A tryptophan, followed in the same loop by two prolines, is the landmark of this site on a copper-binding protein from Pseudomonas aeruginosa. The binder is an antibody Fv. All structures here are computed, and each binding change reflects a prediction about the variant's interface, not a measurement.

Target: MKTRYLYATLLLALTFGAQAETMPGMAMEDMQTQQAAATATAEGTVKAIAPDRASITVAHGAVPTLRWPPMTMRFKITPEQSHGLTVGDRVTFDFRVDAGAASIVAIRRQ

Starting Fv: VH: QVQLQQPGAELVKPGASVKVSCKASGYTFTDYNMYWVKQRPGQGLEWIGRIDPEDGETNYNQKFKGKATLTVDKSSSTAYMQLSSLTSEDSAVYYCAIPQFWGGLFQFYWGQGTSVTVSS VL: DIVMTQSQKFMSTSVGDRVSVTCKASQNKKPFRAWYQQKPGQSPKALIYSESTRESGVPDRFTGSGSGTDFTLTISNVQSEDLAEYFCQQVNDDKLTFGAGTKLELK

Co-folded model of the target and the binder:
């Protein structure tokens, strides 16, 4: 039962109701690939930076540890992490994939 | 639960245009590129192109430049592929698909497909 | 551009047999490679991704393997539900490349 955020929210709601015992099968499950977060390192070229600087698009090389091909993909980033980046920059970055979203953990120009 | 909803069939005349929709739900529409694929009866699958739903940037298979135009409507989470100047060679099933990274590993999720029939 | 060739359009088999569907890439790149199953009136269903990893719910009788430009989907102990069309796929630089398909039929 590793859908932590869902369980926390649902458990609080259900502790006031009698329906807690009727939900064992959906408890919880499959939603959370419990170690679902995967981390990796890639290199690539910045193709676009969102106007709010909360995402960047990178044409990245292969990511063998995740069996990703070379592709162009959007990564979530903070404005602080994106500071100083411009379109055309070559970068090396660490990222995490969590629940289908890819987020920059660390990024640096080469 | 991810869904990519496409109309089942489109009947069109030669020389006309058709616009095939792909309505997305169950995920954040702008998180994944949308890919379009053609399948003629008894033949393999051909990549048409892909579109980034955030900014509308496209990348087309050269074979389909001038034939297909990819667009999105972010407010309805819907992607569109327009085919122009239709001929019998355009009669096929057309799929939309998104890459998914469930567990970090790369794979595609496919719509149900739209059967386009061009007949005089 | 990479061309994916499935030289056999049709393969005849019987329930209980072992069959191998082959695919050849025109270049030896180590990109994402996958196998799909398709039944009439349905969208393609992923069987194998990342060359040899089974998709969830795919029976153990399906195995993927590869060496250089050649890769293979092997189906052991063929069942009637496995009679379908099989496509190989490769992804590189946002480009999807597919084989023409191999239809598995009863003898």
């Amino acid at each position: 039962m590793k859908t932590r955020y869902l369980y926390a929210t649902l458990l609080l709601a259900l502790t006031f109701g009698a329906q807690a015992e009727t939900m064992p099968g959906m408890a919880m499950e499959d939603m959370q690939t419990q170690q679902a977060a995967a981390t990796a390192t890639a290199e690539g070229t910045v193709k676009a930076i969102a106007p709010d600087r909360a995402s960047i698009t990178v044409a990245h090389g292969a990511v063998p540890t995740l069996r990703w091909p070379p592709m162009t993909m959007r990564f979530k980033i903070t404005p602080e992490q994106s500071h100083g980046l411009t379109v055309g920059d070559r970068v090396t970055f660490d990222f995490r994939v969590d629940a289908g979203a890819a987020s920059i953990v660390a990024i640096r120009r080469q | 639960q991810v869904q990519l909803q496409q109309p089942g069939a489109e009947l069109v005349k030669p020389g006309a245009s058709v616009k095939v929709s792909c309505k997305a739900s169950g995920y954040t529409f702008t998180d994944y590129n949308m890919y379009w694929v053609k399948q003629r009866p008894g033949q393999g699958l051909e990549w048409i192109g892909r579109i980034d739903p955030e900014d509308g940037e496209t990348n087309y298979n050269q074979k389909f430049k001038g034939k297909a135009t990819l667009t999105v409507d972010k407010s309805s989470s819907t992607a569109y592929m327009q085919l122009s100047s239709l001929t019998s060679e355009d009669s096929a099933v057309y799929y939309c698909a998104i890459p998914q990274f469930w567990g970090g590993l790369f794979q595609f999720y496919w719509g149900q497909g739209t059967s386009v029939t061009v007949s005089s | 551009d990479i061309v994916m060739t499935q030289s056999q359009k049709f393969m005849s088999t019987s329930v209980g047999d072992r069959v191998s569907v082959t695919c050849k890439a025109s270049q030896n790149k180590k990109p994402f490679r996958a196998w799909y199953q398709q039944k009439p009136g349905q969208s393609p269903k992923a069987l194998i991704y990342s060359e040899s990893t089974r998709e969830s719910g795919v029976p153990d009788r399906f195995t993927g393997s590869g060496s250089g430009t050649d890769f293979t989907l092997t189906i052991s102990n063929v069942q009637s539900e496995d009679l379908a069309e099989y496509f190989c796929q490769q992804v590189n630089d946002d480009k999807l490349t597919f084989g023409a398909g191999t239809k598995l039929e009863l003898k």

The prefixes H: and L: mark the heavy and light chains, and unprefixed residues belong to the target. Numbering runs sequentially along each chain. Each step mutates the parent, meaning the best design so far.

At the start, CDR-H3 lies against Trp68, Met71 and Met73, while the light chain covers Pro69 and Pro70. H:Asn33 and L:Asp94 hydrogen-bond to Thr72, and heavy-chain aspartates pair with Arg74 and Lys76.

## Step 1: H:F101W/H:G104P/L:F32L

H:Phe101 packs against Trp68, Met71 and Met73, the H:Gly104 backbone hydrogen-bonds to Trp68, and L:Phe32 rests on Pro69. Benchmarked against the parent, the variant ranks far lower for predicted binding.

No reliable pose emerges, so the new contacts are unknown. Proline restricts the backbone and lacks an amide hydrogen, which could disturb the loop beside Trp68, but any of the mutations may be responsible.

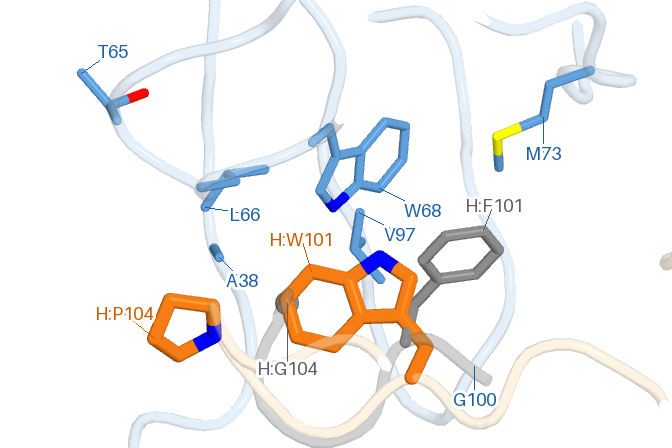
H:F101W and H:G104P overlaid on the parent's pose near Trp68, Met73 and Val97, with old side chains gray, new ones orange and target residues blue. The close-ups each come from a single predicted structure, whose polar contacts are dashed; the text follows the consensus of the predictions, so the two can differ.

## Step 2: H:T30Y/L:F32Q/L:D93Y

H:Thr30 grazes Arg74, L:Phe32 sits on Pro69, and L:Asp93 shares a backbone hydrogen bond with Pro70. With these mutations, the binder is likely on par with the parent, which stays.

In a shifted pose, H:Tyr30 still only grazes Arg74 and L:Gln32 still covers Pro69. L:Tyr93 keeps the backbone bond, packs against Ala59, His60, Pro70 and Met71, and bonds to the His60 backbone. Added contact does not necessarily improve a prediction.

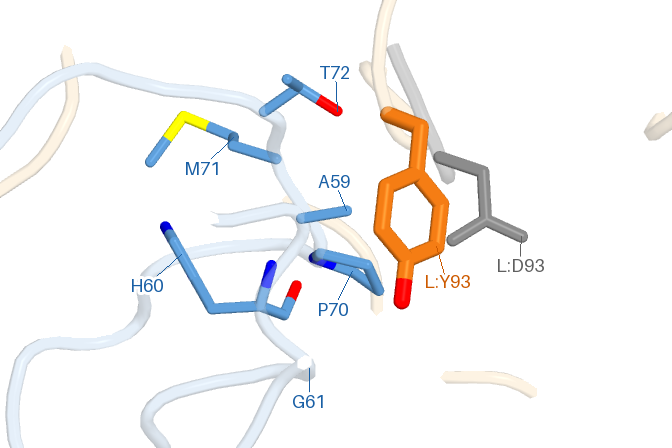
L:D93Y beside Ala59, His60, Pro70 and Met71.

## Step 3: H:D52E/H:F101E/L:D93M

H:Asp52 forms a salt bridge with Arg74, H:Phe101 occupies the Trp68 patch, and L:Asp93 bonds to the Pro70 backbone. If these mutations are made, binding is likely to be much poorer.

The variant cannot be placed with confidence. Burying glutamate among tryptophan and methionines would strip water from a charge without compensation, a plausible cause that this combination cannot isolate.

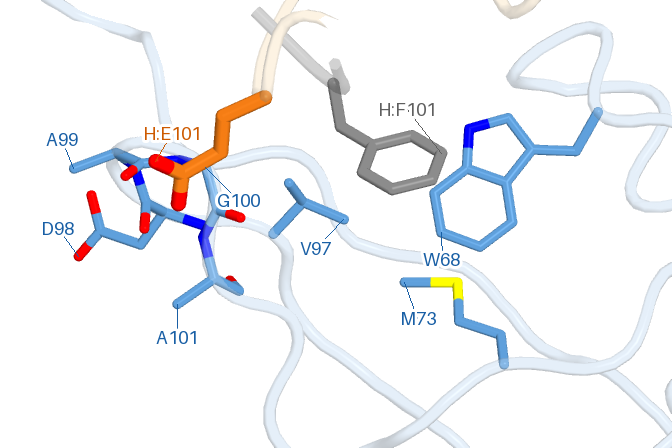
H:F101E overlaid on the parent's pose near Trp68, Met73 and Val97.

## Step 4: H:D52N/H:G104E

These mutations replace the aspartate paired with Arg74 and the glycine bonded to Trp68. Versus the parent, predicted binding is weaker.

H:Asn52 bonds to Thr57 instead, and H:Glu104 merely brushes Thr65, Leu66 and Arg67. The pose moves: H:Leu105 leaves Leu66, while H:Thr30, H:Pro99 and L:Phe32 gain contacts. These apparently do not make up for the lost salt bridge and Trp68 bond.

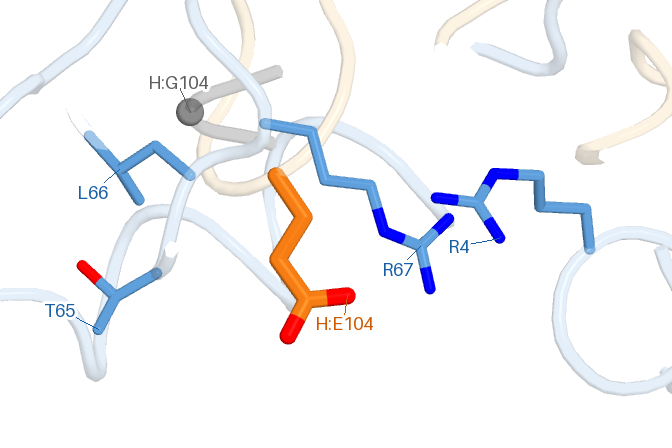
H:G104E near Thr65, Leu66 and Arg67, with the parent overlaid on the new pose.

## Step 5: H:G103W/L:F32E

H:Gly103 lightly touches Ala36 and Ala38, and L:Phe32 packs against Pro69. Seemingly, the variant's predicted affinity is lower than the parent's.

The binder shifts, with H:Trp103 against Gln34 and Gln35, H:Phe101 reaching Val97, and L:Glu32 still on Pro69. The contacts do not explain the decline. CDR-H3 may need glycine's flexibility, or a charge may suit the proline surface poorly.

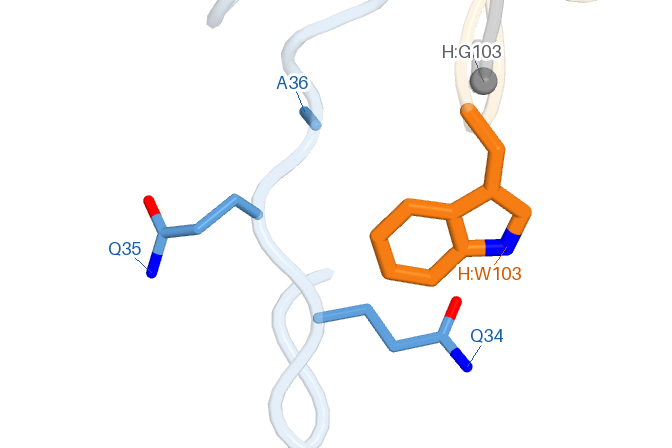
H:G103W near Gln34, Gln35 and Ala36, with the parent overlaid on the new pose.

## Step 6: H:W102S/L:F32Y

H:Trp102 only skims the target's Asp30 and Met31, while L:Phe32 covers Pro69. The pair makes predicted binding stronger, and this variant becomes the parent.

H:Ser102 has no persistent contact, and L:Tyr32 keeps an aromatic ring against Pro69, a favorable pairing for proline. In the new pose, H:Thr30 gains a backbone bond to Arg74 and H:Phe101 leaves Met71. Shedding a bulky, little-used side chain may let CDR-H3 settle, though the tyrosine could equally contribute.

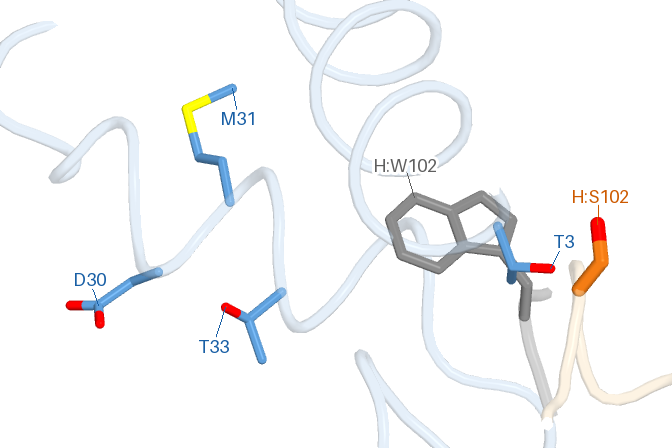
H:W102S near the target's Asp30, Met31 and Thr33.

## Step 7: H:D31N/H:D52E/H:E54F

In this parent, H:Asp31 grazes Arg74 and Gly100, H:Asp52 pairs with Arg74, and H:Glu54 packs against it. Benchmarked against the parent, the variant is predicted to bind far more weakly.

The pose changes, leaving H:Asn31 barely at Arg74, H:Glu52 on Thr72, and H:Phe54 on Ala48 and Arg74. Two acids near the arginine are gone and the third loses its salt bridge, so reduced charge complementarity is a reasonable suspect.

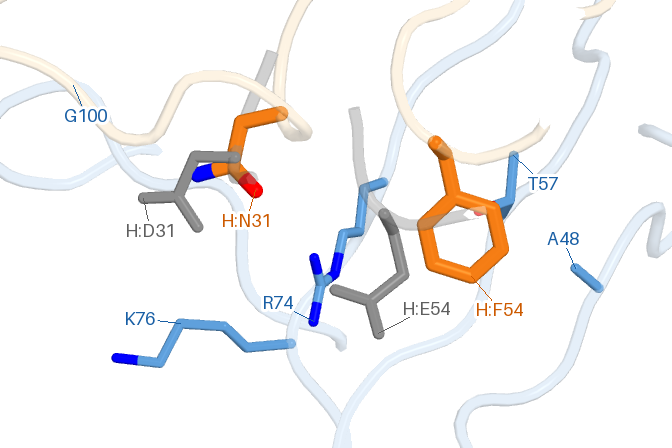
H:E54F and H:D31N around Ala48, Arg74 and Lys76.

## Step 8: H:D31N/H:D52E/H:D55S

H:Asp31 again starts at the edge of Arg74 and Gly100, H:Asp52 holds the salt bridge, and H:Asp55 has no steady partner. This combination likely gives a poorer binder than the parent.

After a shift, H:Asn31 hydrogen-bonds to Arg74, H:Glu52 lies on Thr57, and H:Ser55 brushes Ala48. Glutamate preserves the charge but again misses the salt bridge, suggesting that side-chain length matters here.

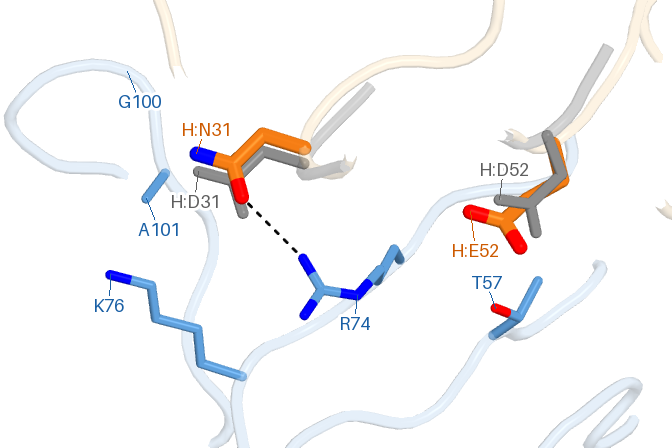
H:D31N and H:D52E near Thr57, Arg74 and Lys76.

## Step 9: H:N33E/H:R50P/H:F101I

H:Asn33 bonds to the Thr72 backbone, H:Arg50 grazes Thr72, and H:Phe101 packs against Trp68, Met73 and Val97. If all three are replaced, binding is expected to be much poorer.

No dependable pose is found. Proline could distort the strand leading into CDR-H2, glutamate cannot donate a hydrogen bond as asparagine does, and isoleucine lacks a flat ring. Their effects cannot be separated.

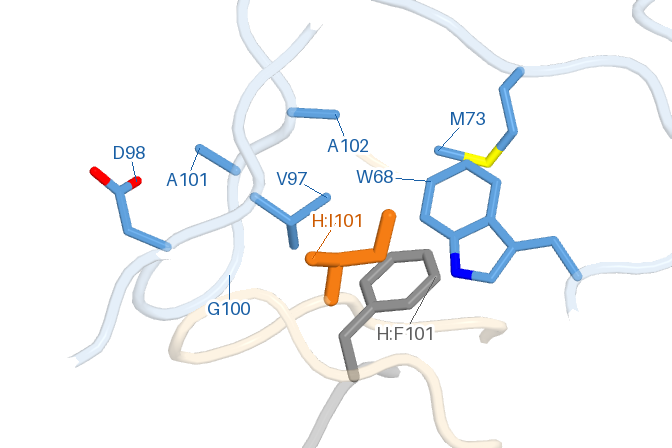
H:F101I overlaid on the parent's pose near Trp68, Met73 and Val97.

## Step 10: H:F101W/H:G104Y/L:S56L

H:Phe101 lies against Trp68, Met73 and Val97, H:Gly104 bonds to Trp68, and L:Ser56 makes no lasting contact. Versus the parent, modelled binding is far weaker.

H:Trp101 keeps those partners and adds Gly100, Ala101 and Ala102, while L:Leu56 remains unengaged. In the shifted pose, however, H:Tyr104 meets Ala37 instead of Trp68, and H:Leu105 loses Leu66. This echoes step 4 and suggests that glycine is needed, although the tryptophan may also crowd the loop.

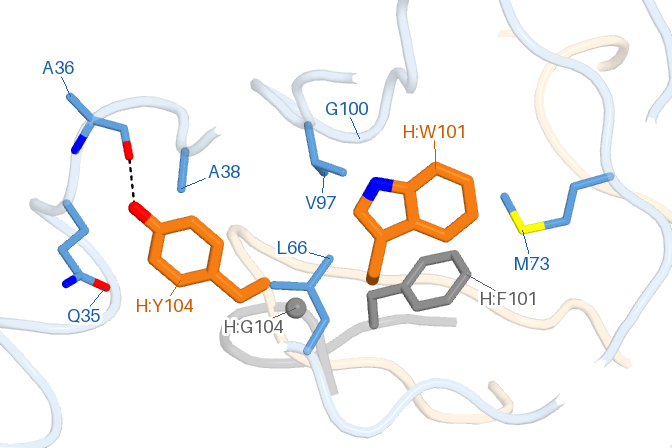
H:F101W and H:G104Y near Ala36, Leu66, Met73 and Val97.

## Step 11: H:D31N/L:S50R

H:Asp31 skims Arg74 and Gly100, while L:Ser50 packs against Arg67 and bonds to it through its backbone. The variant's computed affinity appears far lower than the parent's.

H:Asn31 moves onto Gly100 and Ala101, and L:Arg50 packs against Pro64 and bonds to its backbone. L:Tyr49 picks up Arg67, but H:Thr30 loses its Arg74 bond. Repulsion between L:Arg50 and Arg67 may drive the rearrangement, compounded by the missing acid.

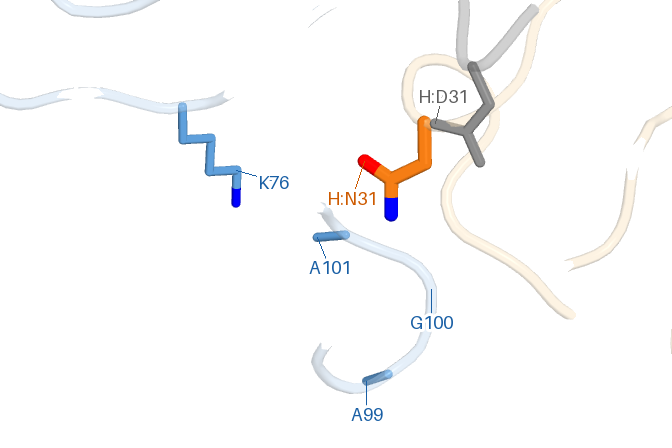
H:D31N near Lys76, Gly100 and Ala101.

## Step 12: H:Y32H/H:E54F/L:N92W

H:Tyr32 bonds to the Gly100 backbone, H:Glu54 lies against Arg74, and L:Asn92 against Pro70. Together the mutations make predicted binding stronger, and all three are carried forward.

H:His32 only grazes Gly100, but H:Phe54 spans Ala50, Pro51 and Arg74, and L:Trp92 covers Pro70. As the pose adjusts, L:Pro31 reaches Pro69 and H:Thr30 releases Arg74. Aromatic rings against prolines and arginine plausibly outweigh the lost bonds. H:E54F also appears in step 7, but here H:Asp31 and H:Asp52 remain.

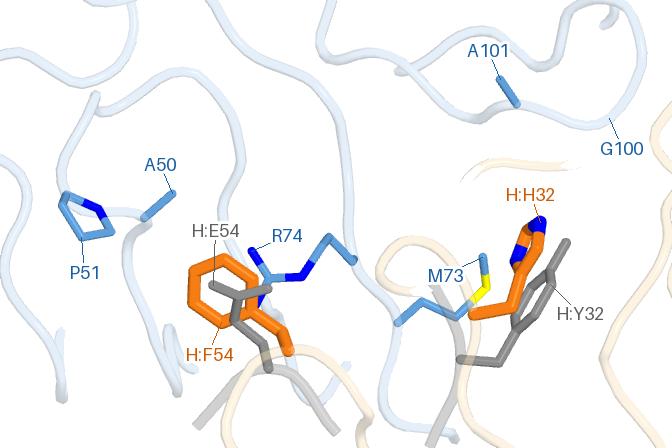
H:E54F and H:Y32H near Ala50, Pro51, Arg74 and Gly100.

## Step 13: H:D52E/H:F101H

H:Asp52 now only brushes Thr57 and Arg74, and H:Phe101 still contacts Trp68, Met73 and Val97. Benchmarked against the parent, this variant ranks lower for predicted binding.

H:Glu52 grazes Thr57 and Thr72, H:His101 keeps Trp68 and Met73 but loses Val97, and the shift takes L:Pro31 off Pro69. Either mutation could be responsible. With no salt bridge at H:Asp52 to break, any cost of glutamate may come from its fit.

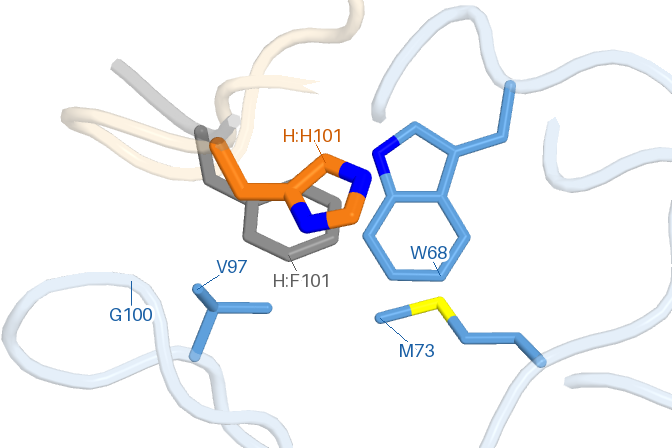
H:F101H beside Trp68, Met73 and Val97.

## Step 14: H:D55S/H:P99L/H:F101H

H:Asp55 lightly touches Ala48, H:Pro99 grazes Met71, and H:Phe101 sits against Trp68, Met73 and Val97. These mutations likely give a better binder than the parent, and the variant takes its place.

H:Ser55 still brushes Ala48, H:Leu99 has no steady contact, and H:His101 packs against Trp68, Val97, Gly100 and Ala101. In the new pose, H:Asp31 forms a salt bridge with Arg74 and H:Phe54 gains Ala48 and Ile49, while H:Leu105 leaves Leu66 and both H:Phe106 and L:Pro31 leave Pro69. Removing the proline may let CDR-H3 reseat. Given step 13, histidine's value probably depends on its companions.

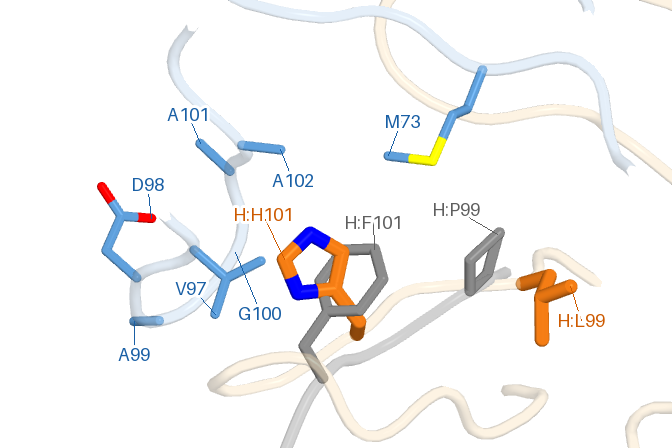
H:F101H and H:P99L near Met73, Val97, Gly100 and Ala101.

## Step 15: H:T30L/H:D31N/H:N33A

H:Thr30 grazes Arg74, H:Asp31 forms the salt bridge with it, and H:Asn33 bonds to the Thr72 backbone. If these mutations are made, binding is likely to be poorer, so the parent stays.

H:Leu30 remains marginal, H:Asn31 offers Arg74 only a hydrogen bond, and H:Ala33 loses contact. The pose shifts, with H:Arg50 taking over at Thr72 and H:Gly103 losing its backbone bond to Ala99. The weakened polar anchoring probably explains the drop.

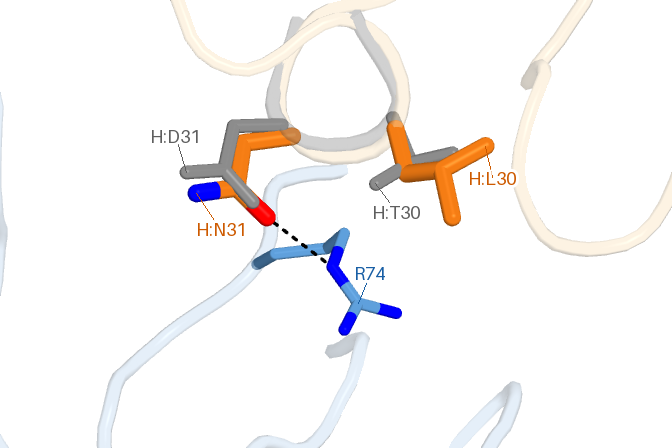
H:D31N and H:T30L near Arg74, with the parent overlaid on the new pose.

## What the target wants

The best design comes from step 14 and carries H:Y32H/H:E54F/H:D55S/H:P99L/H:F101H/H:W102S/L:F32Y/L:N92W. It is predicted to bind far better than the start, with a confidently modelled interface.

Final Fv: VH: QVQLQQPGAELVKPGASVKVSCKASGYTFTDHNMYWVKQRPGQGLEWIGRIDPFSGETNYNQKFKGKATLTVDKSSSTAYMQLSSLTSEDSAVYYCAILQHSGGLFQFYWGQGTSVTVSS VL: DIVMTQSQKFMSTSVGDRVSVTCKASQNKKPYRAWYQQKPGQSPKALIYSESTRESGVPDRFTGSGSGTDFTLTISNVQSEDLAEYFCQQVWDDKLTFGAGTKLELK

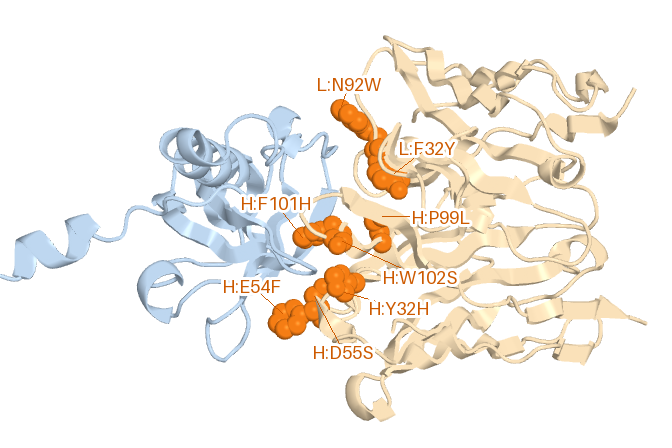
The whole final complex, with the target pale blue, the binder pale orange and side chains that differ from the start as orange spheres.

Since mutations always come in groups, individual preferences remain inferences. The predictions favor rings over the tryptophan and proline loop: H:His101 and H:Phe106 on Trp68, L:Tyr32 on Pro69, and L:Trp92 across Pro69 and Pro70. They also favor small CDR-H3 residues, with the backbones of H:Ser102 and H:Gly103 bonding to Ala99, H:Gly103 also to Asp98, and H:Gly104 to Trp68.

Around Arg74, the favored arrangement combines a salt bridge from H:Asp31 with the ring of H:Phe54, which extends over Ala48 to Ala50. H:Glu57 pairs with Lys47, H:Asn33 and L:Asp94 hold Thr72 with short polar side chains, and L:Asp93 bonds to Pro70 through its backbone.

Every variant replacing H:Asp31, H:Asn33, H:Asp52, H:Gly103 or H:Gly104 fares worse, so the predictions favor keeping them. More tentatively, they argue against an acid facing the Trp68 patch and a positive charge facing Arg67.